Designing an antibody Fv against ribosomal protein bS20

An alanine near the end of the target's last helix sits at the center of this site, where the heavy and light chains of an antibody Fv meet around its methyl group. The target is small ribosomal subunit protein bS20 from the PVC group of bacteria.

Target sequence: MPHHQAQKKSLRQDAKRYERNRSAKSRVRTLEKKLRATLAKGDVEGARAQFKDVQKALDHAKSRKLLKAETVSRKKGQLAKHVNALAASSAQ

Starting design: VH: EVKLVESGGGLVQPGGSLSLSCAASGFTFSDYAMTWVRQPPGKALEWLALILSKDFGYTTEYSASVKGRFTISRDNSQSILYLQMNALRAEDSATYYCTRNTAKRPPKSYWGQGTTLTVSS VL: DIQMTQSPASLSVSVGETVTITCRATKNIYTNLAWYQQKQGRSPQLLVYAASKLADGVPSRFSGSGSGTQFSLRINSLQSEDFGNYYCQHSWDLPMTFGGGTKLEIK

The predicted pose of the binder on its target:
């Protein structure tokens, strides 16, 4: 039955798309958590490298429409302020 | 030996403009973030502005008290930090310090001797 | 903005005494706090970084402690060269605000 097989294929494709989206969102959360831990330790070079990874993951999630542009811009801005403060500090 | 020397302070009328300089030596200037801090006579230190290193694209940030009136910049070929100050007010009267800061260990914090700005009628 | 409340504003003490200066942040800054000493007519000098670590060349009679929002600088067995102004500063966020200062005077 073509109608039943089309429904089965659609359900499998939906499940694959859900898992890819979940994995991409999870990567953002994982990288952000890692960056925040590095910032809390005061590690400038580690934070700089990890911030690049977070930016890339956020941009990827934005391009896949998993996060709104406003959310990505806000997260980038907040994290950038912490990285910039750490990078400008004499006391880390 | 790391050395920072501010210059350009003086007496200015309200609404006037003045440019401060900070001559840097003894280190690779472009590798370091630089900051301006001021201190009114007998009062606390106030953070004003920063400009980041080459690795951070020389990004600038300002305190709300000076944003839109002051501009931080750097000449990496001459190793000079600048602060362009416009629309000066009496409350801008202070000694202005430039600082070199780093998160490298052991951390070193270097301050110039300061240059004094007086804004008075 | 994160505000830093420093106390006391001034303190009159004798050589040999132990003093404690405190600094409170309005938000969690973890250990991103520095202490500076400024002697009259001179530029500030770094004493403590990362809340508790002594900068190079700083005598062991100085110690810093705290995390989160509550921080202290302790000076044991005060020496004559320790008189002056003390400032805390956070580096967690922008602006990197200073405390209001503590003037340490000879009694």
């Amino acid at each position: 039955m073509p109608h039943h097989q089309a429904q089965k294929k659609s359900l499998r494709q939906d499940a694959k798309r859900y898992e890819r989206n979940r994995s991409a969102k999870s990567r953002v959360r994982t990288l952000e958590k890692k960056l925040r831990a590095t910032l809390a330790k005061g590690d400038v070079e580690g934070a700089r490298a990890q911030f690049k990874d977070v930016q890339k993951a956020l941009d990827h999630a934005k391009s896949r429409k998993l996060l709104k542009a406003e959310t990505v811009s806000r997260k980038k801005g907040q994290l950038a302020k912490h990285v910039n403060a750490l990078a400008a500090s004499s006391a880390q | 030996e790391v050395k920072l020397v501010e210059s350009g302070g003086g007496l200015v009328q309200p609404g006037g403009s003045l440019s401060l300089s900070c001559a840097a030596s003894g280190f690779t200037f472009s590798d370091y973030a630089m900051t301006w801090v001021r201190q009114p006579p007998g009062k606390a230190l106030e953070w004003l502005a920063l400009i980041l290193s080459k690795d951070f694209g020389y990004t600038t940030e300002y305190s709300a008290s000076v944003k839109g009136r002051f501009t931080i910049s750097r000449d990496n070929s001459q190793s000079i930090l600048y602060l362009q100050m416009n629309a000066l007010r009496a409350e801008d009267s202070a000694t202005y310090y430039c600082t070199r800061n780093t998160a490298k260990r052991p951390p070193k914090s270097y301050w110039g001797q300061g240059t004094t700005l007086t804004v008075s009628s | 903005d994160i505000q830093m409340t420093q106390s006391p504003a001034s303190l009159s003490v004798s050589v040999g005494e132990t003093v404690t200066i405190t600094c409170r942040a309005t938000k969690n800054i973890y250990t991103n706090l520095a202490w500076y000493q400024q002697k009259q007519g001179r530029s500030p000098q770094l004493l403590v970084y990362a809340a508790s670590k002594l900068a190079d060349g700083v005598p062991s009679r100085f110690s810093g402690s705290g995390s989160g929002t509550q921080f202290s600088l302790r000076i044991n067995s005060l020496q004559s060269e320790d008189f002056g102004n003390y400032y805390c500063q956070h580096s967690w966020d922008l602006p990197m605000t200073f405390g209001g200062g503590t003037k340490l005077e000879i009694k």

Every structure and every effect on binding here comes from a model's assessment of a predicted interface, and none is measured. Binder residues are marked heavy or light and numbered sequentially along each chain. Each step mutates the incumbent, the best design so far, and its mutations are discarded unless stated otherwise.

Problem: What do heavy p.Leu52Arg, light p.Ser91Arg and light p.Trp92Asp do together?

Solution: Predicted affinity decreases sharply. In the incumbent, heavy Leu52 rests against target Asn84 and the central Ala88, light Ser91 hydrogen-bonds to target Ser89 and Gln92, and light Trp92 covers target Leu39 and His82. The mutant cannot be placed reliably. Charges probably suit these snug positions poorly, though no single mutation can be blamed.

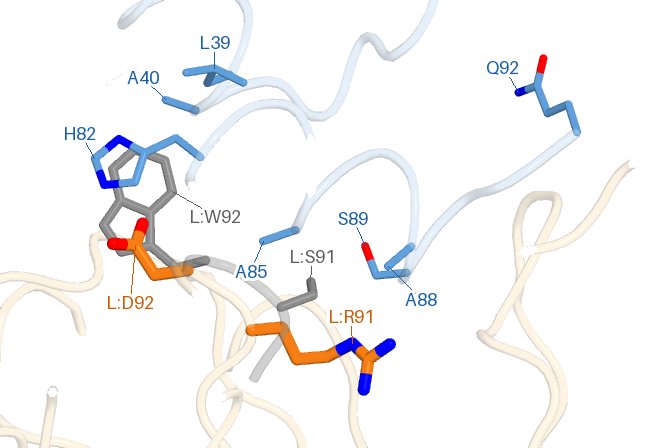
Light p.Trp92Asp and p.Ser91Arg appear near target Leu39, His82 and Ser89, with old side chains gray, new ones orange and target residues blue. Here and below, any dashes link polar atoms that lie close in one sampled model; a bond that most other predictions lack is treated as absent in the text.

Problem: How does heavy p.Leu52Tyr fare alone?

Solution: It is predicted to impair binding severely. Leucine's fit against target Asn84 and Ala88 gives way to an uncertain binding arrangement, suggesting that this CDR-H2 position cannot accommodate a rigid phenol ring.

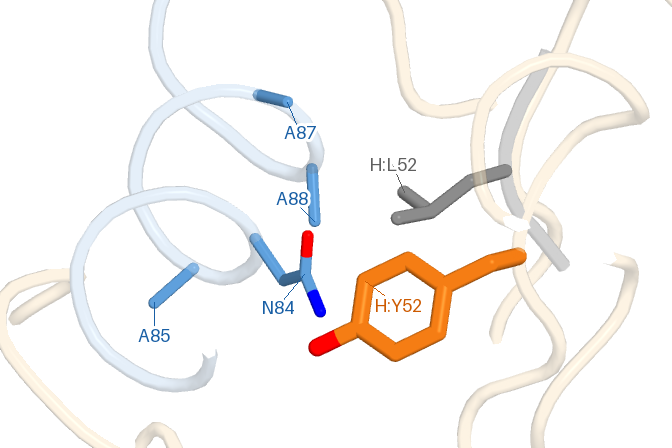
Heavy p.Leu52Tyr is shown with target Asn84, Ala85, Ala87 and Ala88.

Problem: What follows from heavy p.Ala103Phe with light p.Asp93Glu and p.Leu94Phe?

Solution: Predicted affinity decreases. Light Glu93 still touches target His82 but lacks aspartate's salt bridge to target Lys81, and light Phe94 leaves that lysine for target Asn84. Heavy residue 103 only grazes the target either way. Letting go of the lysine may contribute.

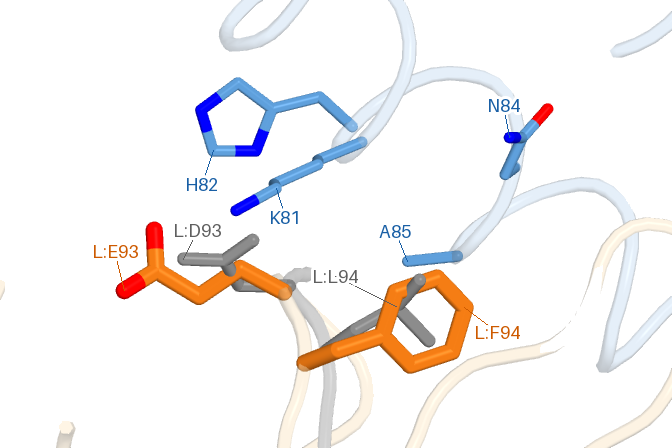
Light p.Leu94Phe and p.Asp93Glu appear with target Lys81, His82, Asn84 and Ala85.

Problem: What is the effect of heavy p.Asn101Thr in CDR-H3?

Solution: Predicted affinity is essentially unchanged. Asparagine hydrogen-bonds to target Ser90, whereas threonine lies against target Ala88 and Ser89. New packing plausibly offsets the lost bond, and the incumbent stays.

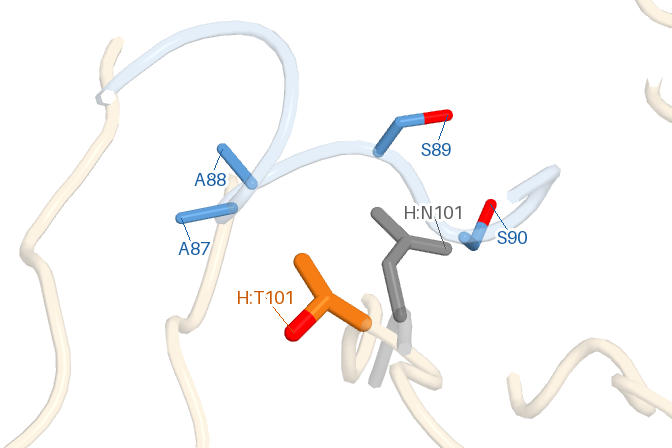
Heavy p.Asn101Thr is drawn with target Ala88, Ser89 and Ser90.

Problem: What happens with heavy p.Thr102Gly and light p.Asn32Ser?

Solution: The pair is predicted to improve binding, and this design becomes the incumbent. Both positions only skim the target's final stretch or nearby helix, before and after, so contacts offer no clear explanation. Smaller residues might let CDR-H3 and CDR-L1 settle more easily.

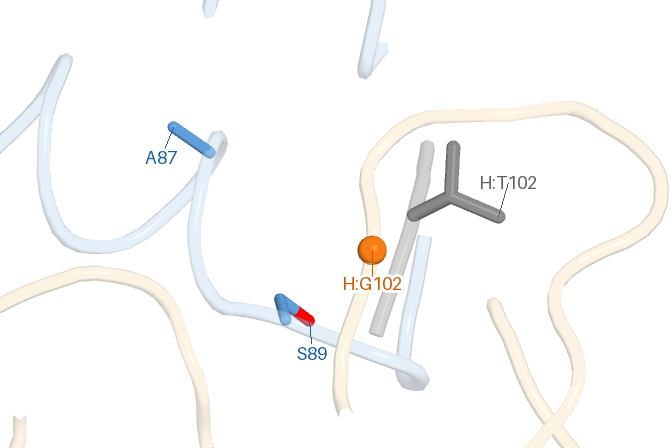
Heavy p.Thr102Gly appears near target Ala87 and Ser89.

Problem: How do heavy p.Leu52Gln and light p.Leu94Phe compare with the incumbent?

Solution: They are predicted to impair binding. Heavy Gln52 hydrogen-bonds to the backbone of target Asn84 but abandons target Ala88, while light Phe94 again trades target Lys81 for Asn84. A regained salt bridge from light Asp93 to target Lys81 apparently does not compensate.

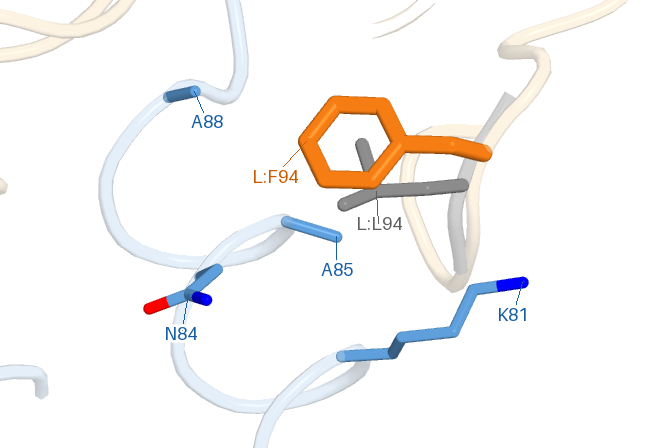
Light p.Leu94Phe is shown with target Lys81, Asn84 and Ala85.

Problem: What comes of heavy p.Leu50Ile with light p.Leu33Val?

Solution: Predicted affinity decreases. Heavy Ile50 scarcely reaches target Ala88, light Val33 makes no lasting contact, and the Fv shifts, with heavy Leu52 also losing that alanine. Branching closer to the backbone may spoil the fit around so small a side chain.

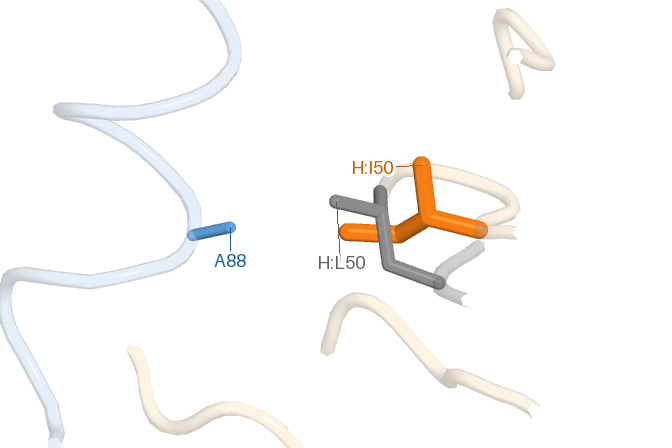
Heavy p.Leu50Ile is drawn with target Ala88.

Problem: What do heavy p.Asp55Thr, heavy p.Asn101Thr and light p.Leu33Phe produce?

Solution: Predicted affinity increases, and all three mutations are carried forward. Heavy Thr55 keeps a backbone hydrogen bond to target Arg48 and adds packing against it. Heavy Thr101 engages target Ala88 as the incumbent's asparagine does, light Phe33 has no stable target contact, and heavy Arg105 now meets target Gln92. The extra packing may help, but this step isolates no cause.

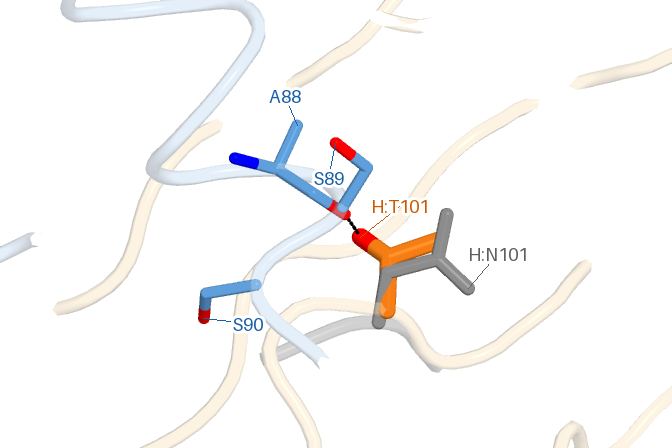
Heavy p.Asn101Thr appears with target Ala88, Ser89 and Ser90.

Problem: What results from heavy p.Leu50Met, heavy p.Ala103Asn and light p.Tyr49Phe?

Solution: This set is predicted to impair binding. Heavy Met50 still meets target Ala88, but light Phe49 loses target Ala91, and heavy Asn103 finds no steady partner. The Fv shifts and the hydrogen bond from light Ser91 to target Ser89 disappears, suggesting a looser hold on the target's tail.

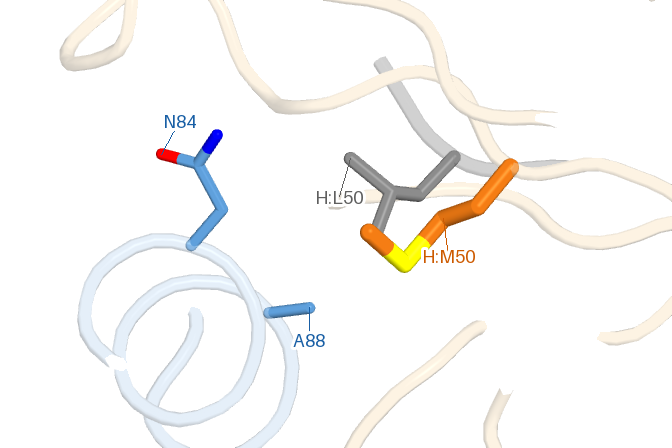
Heavy p.Leu50Met is shown with target Asn84 and Ala88.

Problem: How does light p.Ser32Ile fare?

Solution: It is predicted to improve binding and joins the incumbent. Serine makes no persistent contact, whereas isoleucine reaches target Leu86. Pairing these hydrophobic side chains likely explains the gain, even though heavy Arg105 stops packing against target Gln92.

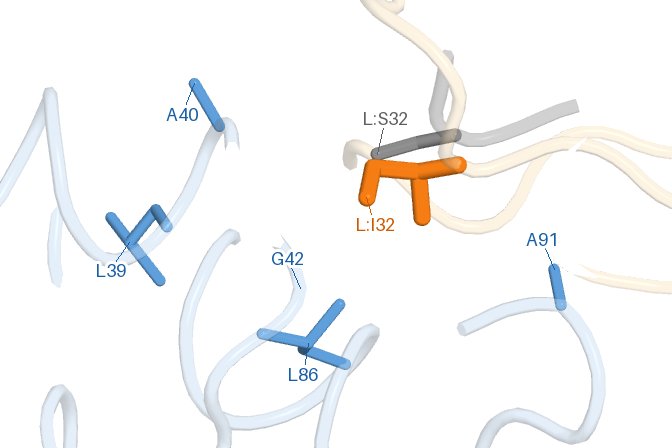
Light p.Ser32Ile appears among target Leu39, Ala40, Leu86 and Ala91.

Problem: What does light p.Tyr30Leu do in the same loop?

Solution: Predicted affinity decreases greatly. Either side chain touches target Ala40, so the local contact does not explain it. Farther away, heavy Thr101 loses target Ser89 and light Met96 loses target Ala85, hinting that tyrosine helps seat the whole Fv.

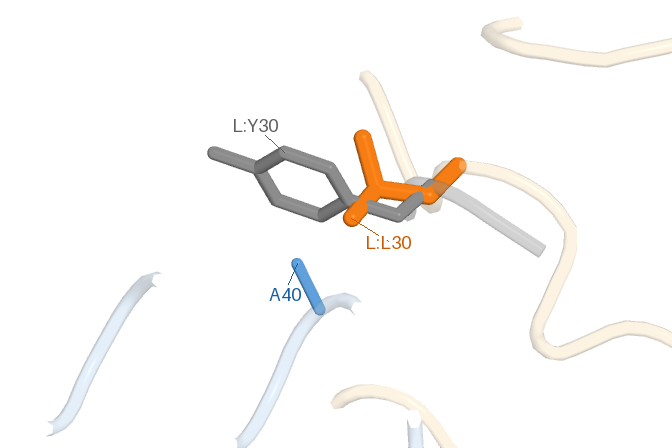
Light p.Tyr30Leu is drawn with target Ala40.

Problem: What happens when heavy p.Thr55Trp accompanies heavy p.Lys108Ser?

Solution: A large decrease in predicted affinity follows. Heavy Trp55 retains the backbone bond to target Arg48 but leans on target Gln92 instead, while heavy Ser108 gives up only a marginal contact. The Fv moves, and light Ala34 and Tyr49 lose target Ala91. The bulky indole may drive this rearrangement.

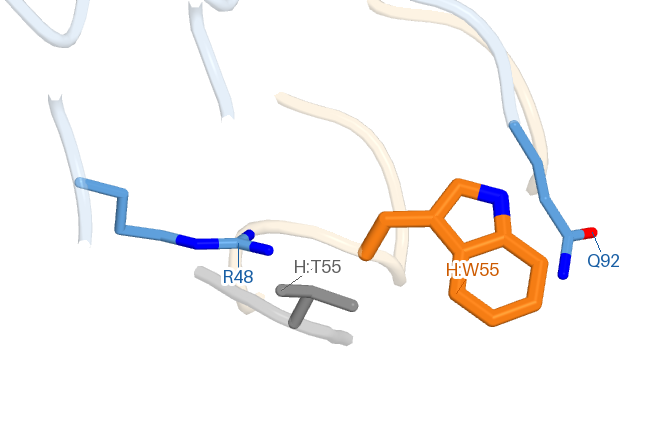
Heavy p.Thr55Trp appears with target Arg48 and Gln92.

Problem: What is the effect of heavy p.Leu52Phe with heavy p.Arg105Ser?

Solution: Together they are predicted to impair binding badly. Heavy Phe52 keeps target Asn84 and Ala88 but loses Ala87, and heavy Ser105 lacks arginine's hydrogen bond to the backbone of target Gln92. Despite new CDR-H3 contacts, heavy Thr55 parts from target Arg48, perhaps because the ring displaces CDR-H2.

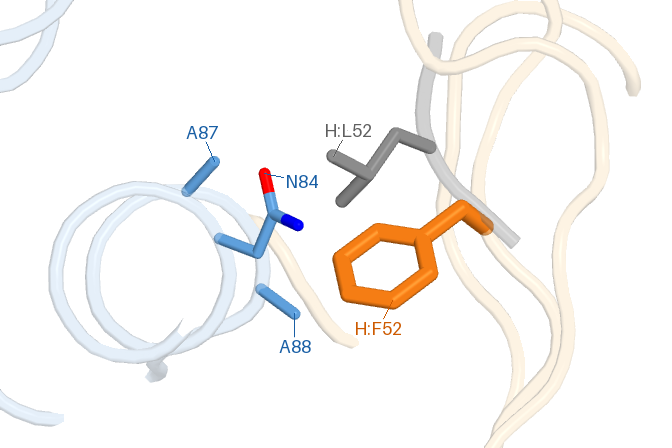
Heavy p.Leu52Phe is shown with target Asn84, Ala87 and Ala88.

Problem: How does light p.Leu94Pro compare with the incumbent?

Solution: Predicted affinity decreases steeply. Proline touches target Lys81 and Ala85 just as leucine does, so these contacts leave the result unexplained. Its ring may distort the CDR-L3 backbone or fill the space less well.

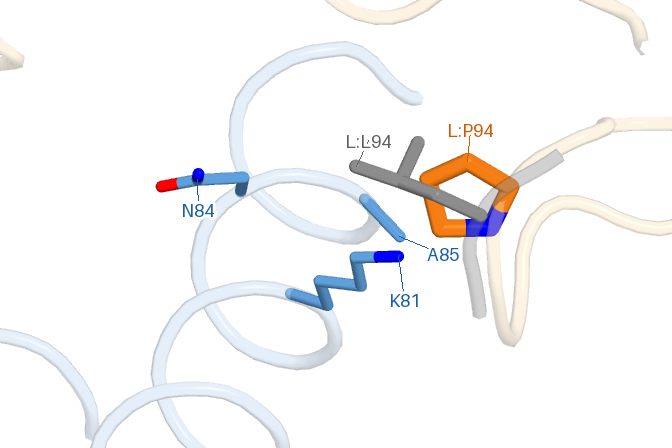
Light p.Leu94Pro is drawn with target Lys81, Asn84 and Ala85.

Problem: What follows from heavy p.Thr55Arg and heavy p.Arg105Lys?

Solution: Predicted affinity holds about level, and the incumbent remains. Heavy Arg55 keeps the contacts with target Arg48 and forms a salt bridge to target Glu45, possibly cancelled by repulsion between the arginines. Heavy Lys105 preserves the bond to the backbone of target Gln92.

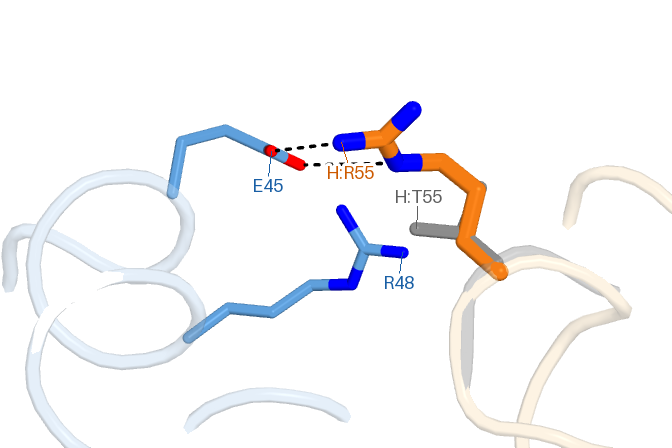
Heavy p.Thr55Arg appears with target Glu45 and Arg48.

Problem: What do heavy p.Thr59Leu, light p.Ile32Val and light p.Ser91Glu produce?

Solution: They are predicted to impair binding substantially. Light Glu91 adds hydrogen bonds to the backbone of target Ser90 and Ala91, but light Val32 no longer reaches target Leu86, and heavy Thr101 loses target Ala88 and Ser89. Heavy residue 59 remains peripheral. The new bonds seem a poor exchange for that packing.

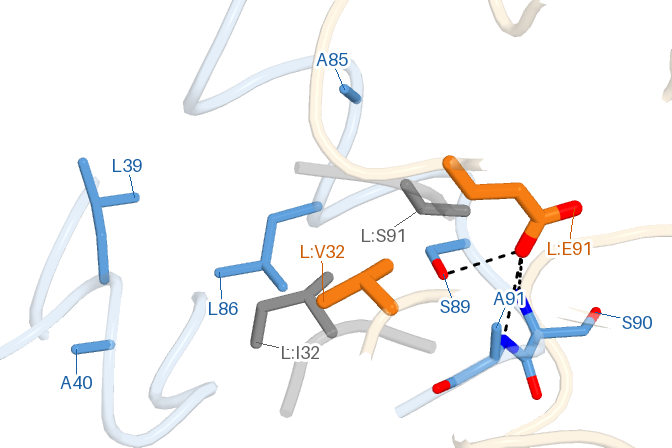
Light p.Ser91Glu and p.Ile32Val are shown with target Leu86, Ser89, Ser90 and Ala91.

Problem: What comes of light p.Tyr30Asn with light p.Ser91Thr?

Solution: Predicted affinity decreases. Light Asn30 still touches target Ala40, and light Thr91 keeps the hydrogen bond to target Ser89 while adding packing there. However, heavy Thr101 again loses target Ala88 and Ser89, so the cost may be indirect.

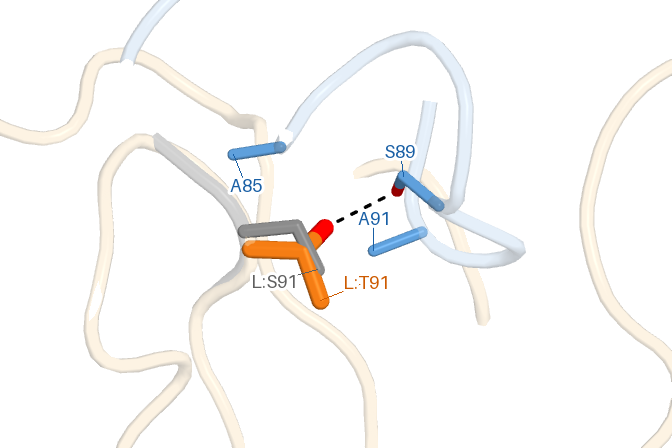
Light p.Ser91Thr appears with target Ala85, Ser89 and Ala91.

Problem: What does heavy p.Pro107His do?

Solution: Predicted affinity hardly moves, and the incumbent stands. Proline merely brushes target Ser90 and histidine makes no consistent contact, which suggests a peripheral position.

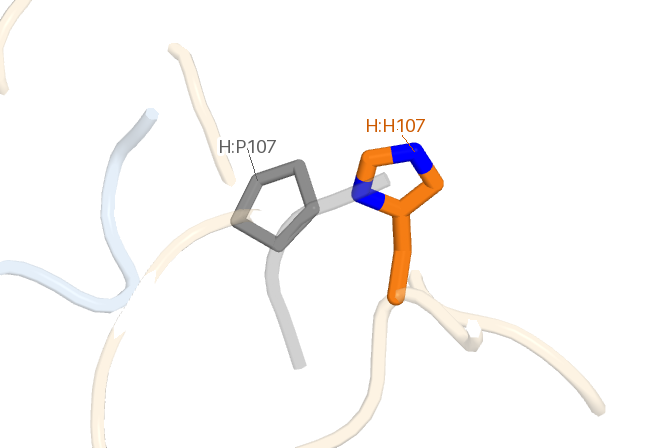
Heavy p.Pro107His is shown with the old binder laid onto the new pose and no target residue near enough to draw.

The best design overall emerges from the light p.Ser32Ile step. Relative to the start, it carries heavy p.Asp55Thr, p.Asn101Thr and p.Thr102Gly, plus light p.Asn32Ile and p.Leu33Phe. Its predicted affinity is far higher, and its interface is modelled with confidence.

Final design: VH: EVKLVESGGGLVQPGGSLSLSCAASGFTFSDYAMTWVRQPPGKALEWLALILSKTFGYTTEYSASVKGRFTISRDNSQSILYLQMNALRAEDSATYYCTRTGAKRPPKSYWGQGTTLTVSS VL: DIQMTQSPASLSVSVGETVTITCRATKNIYTIFAWYQQKQGRSPQLLVYAASKLADGVPSRFSGSGSGTQFSLRINSLQSEDFGNYYCQHSWDLPMTFGGGTKLEIK

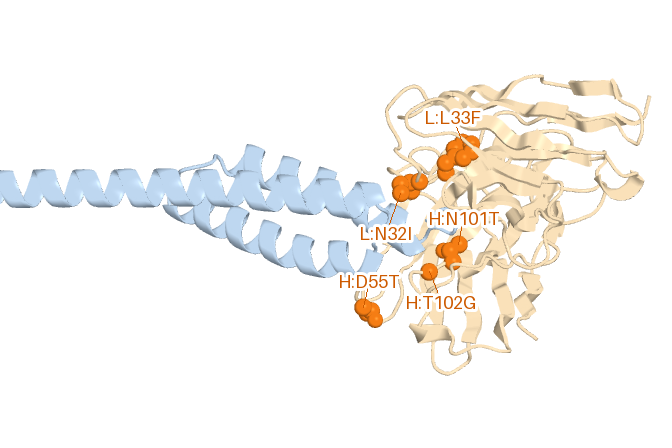
The final complex shows the target in pale blue and the binder in pale orange, with side chains that differ from the start as orange spheres.

The predictions favor a close, largely nonpolar fit around the target's last helix. Heavy Ala33, Leu50, Leu52 and Thr101 enclose target Ala88, and light Leu94 and Met96 cover target Ala85. Light Ile32 against target Leu86 is the only gain traceable to one mutation. Aromatic residues line the flanks: heavy Phe56 at target Val44 and Arg48, light Trp92 at target Leu39 and His82, and light Tyr30 at target Ala40, where leucine is a poor substitute.

Along the target's tail, the favored design uses small, polar light Ser91 to bond to target Ser89, light Tyr49 and Ala50 to hold target Ala91, and a long basic side chain at heavy position 105 to reach the backbone of target Gln92. Heavy position 55 bonds to target Arg48 through its backbone and appears to accept threonine or arginine. The predictions argue against tyrosine at heavy position 52 and proline at light position 94. Combined steps also cast doubt on other replacements for heavy Leu50 and Leu52, tryptophan at heavy position 55, phenylalanine at light position 94 and charge at light position 91. Above all, they disfavor adding polar bonds at the expense of packing around target Leu86 and Ala88.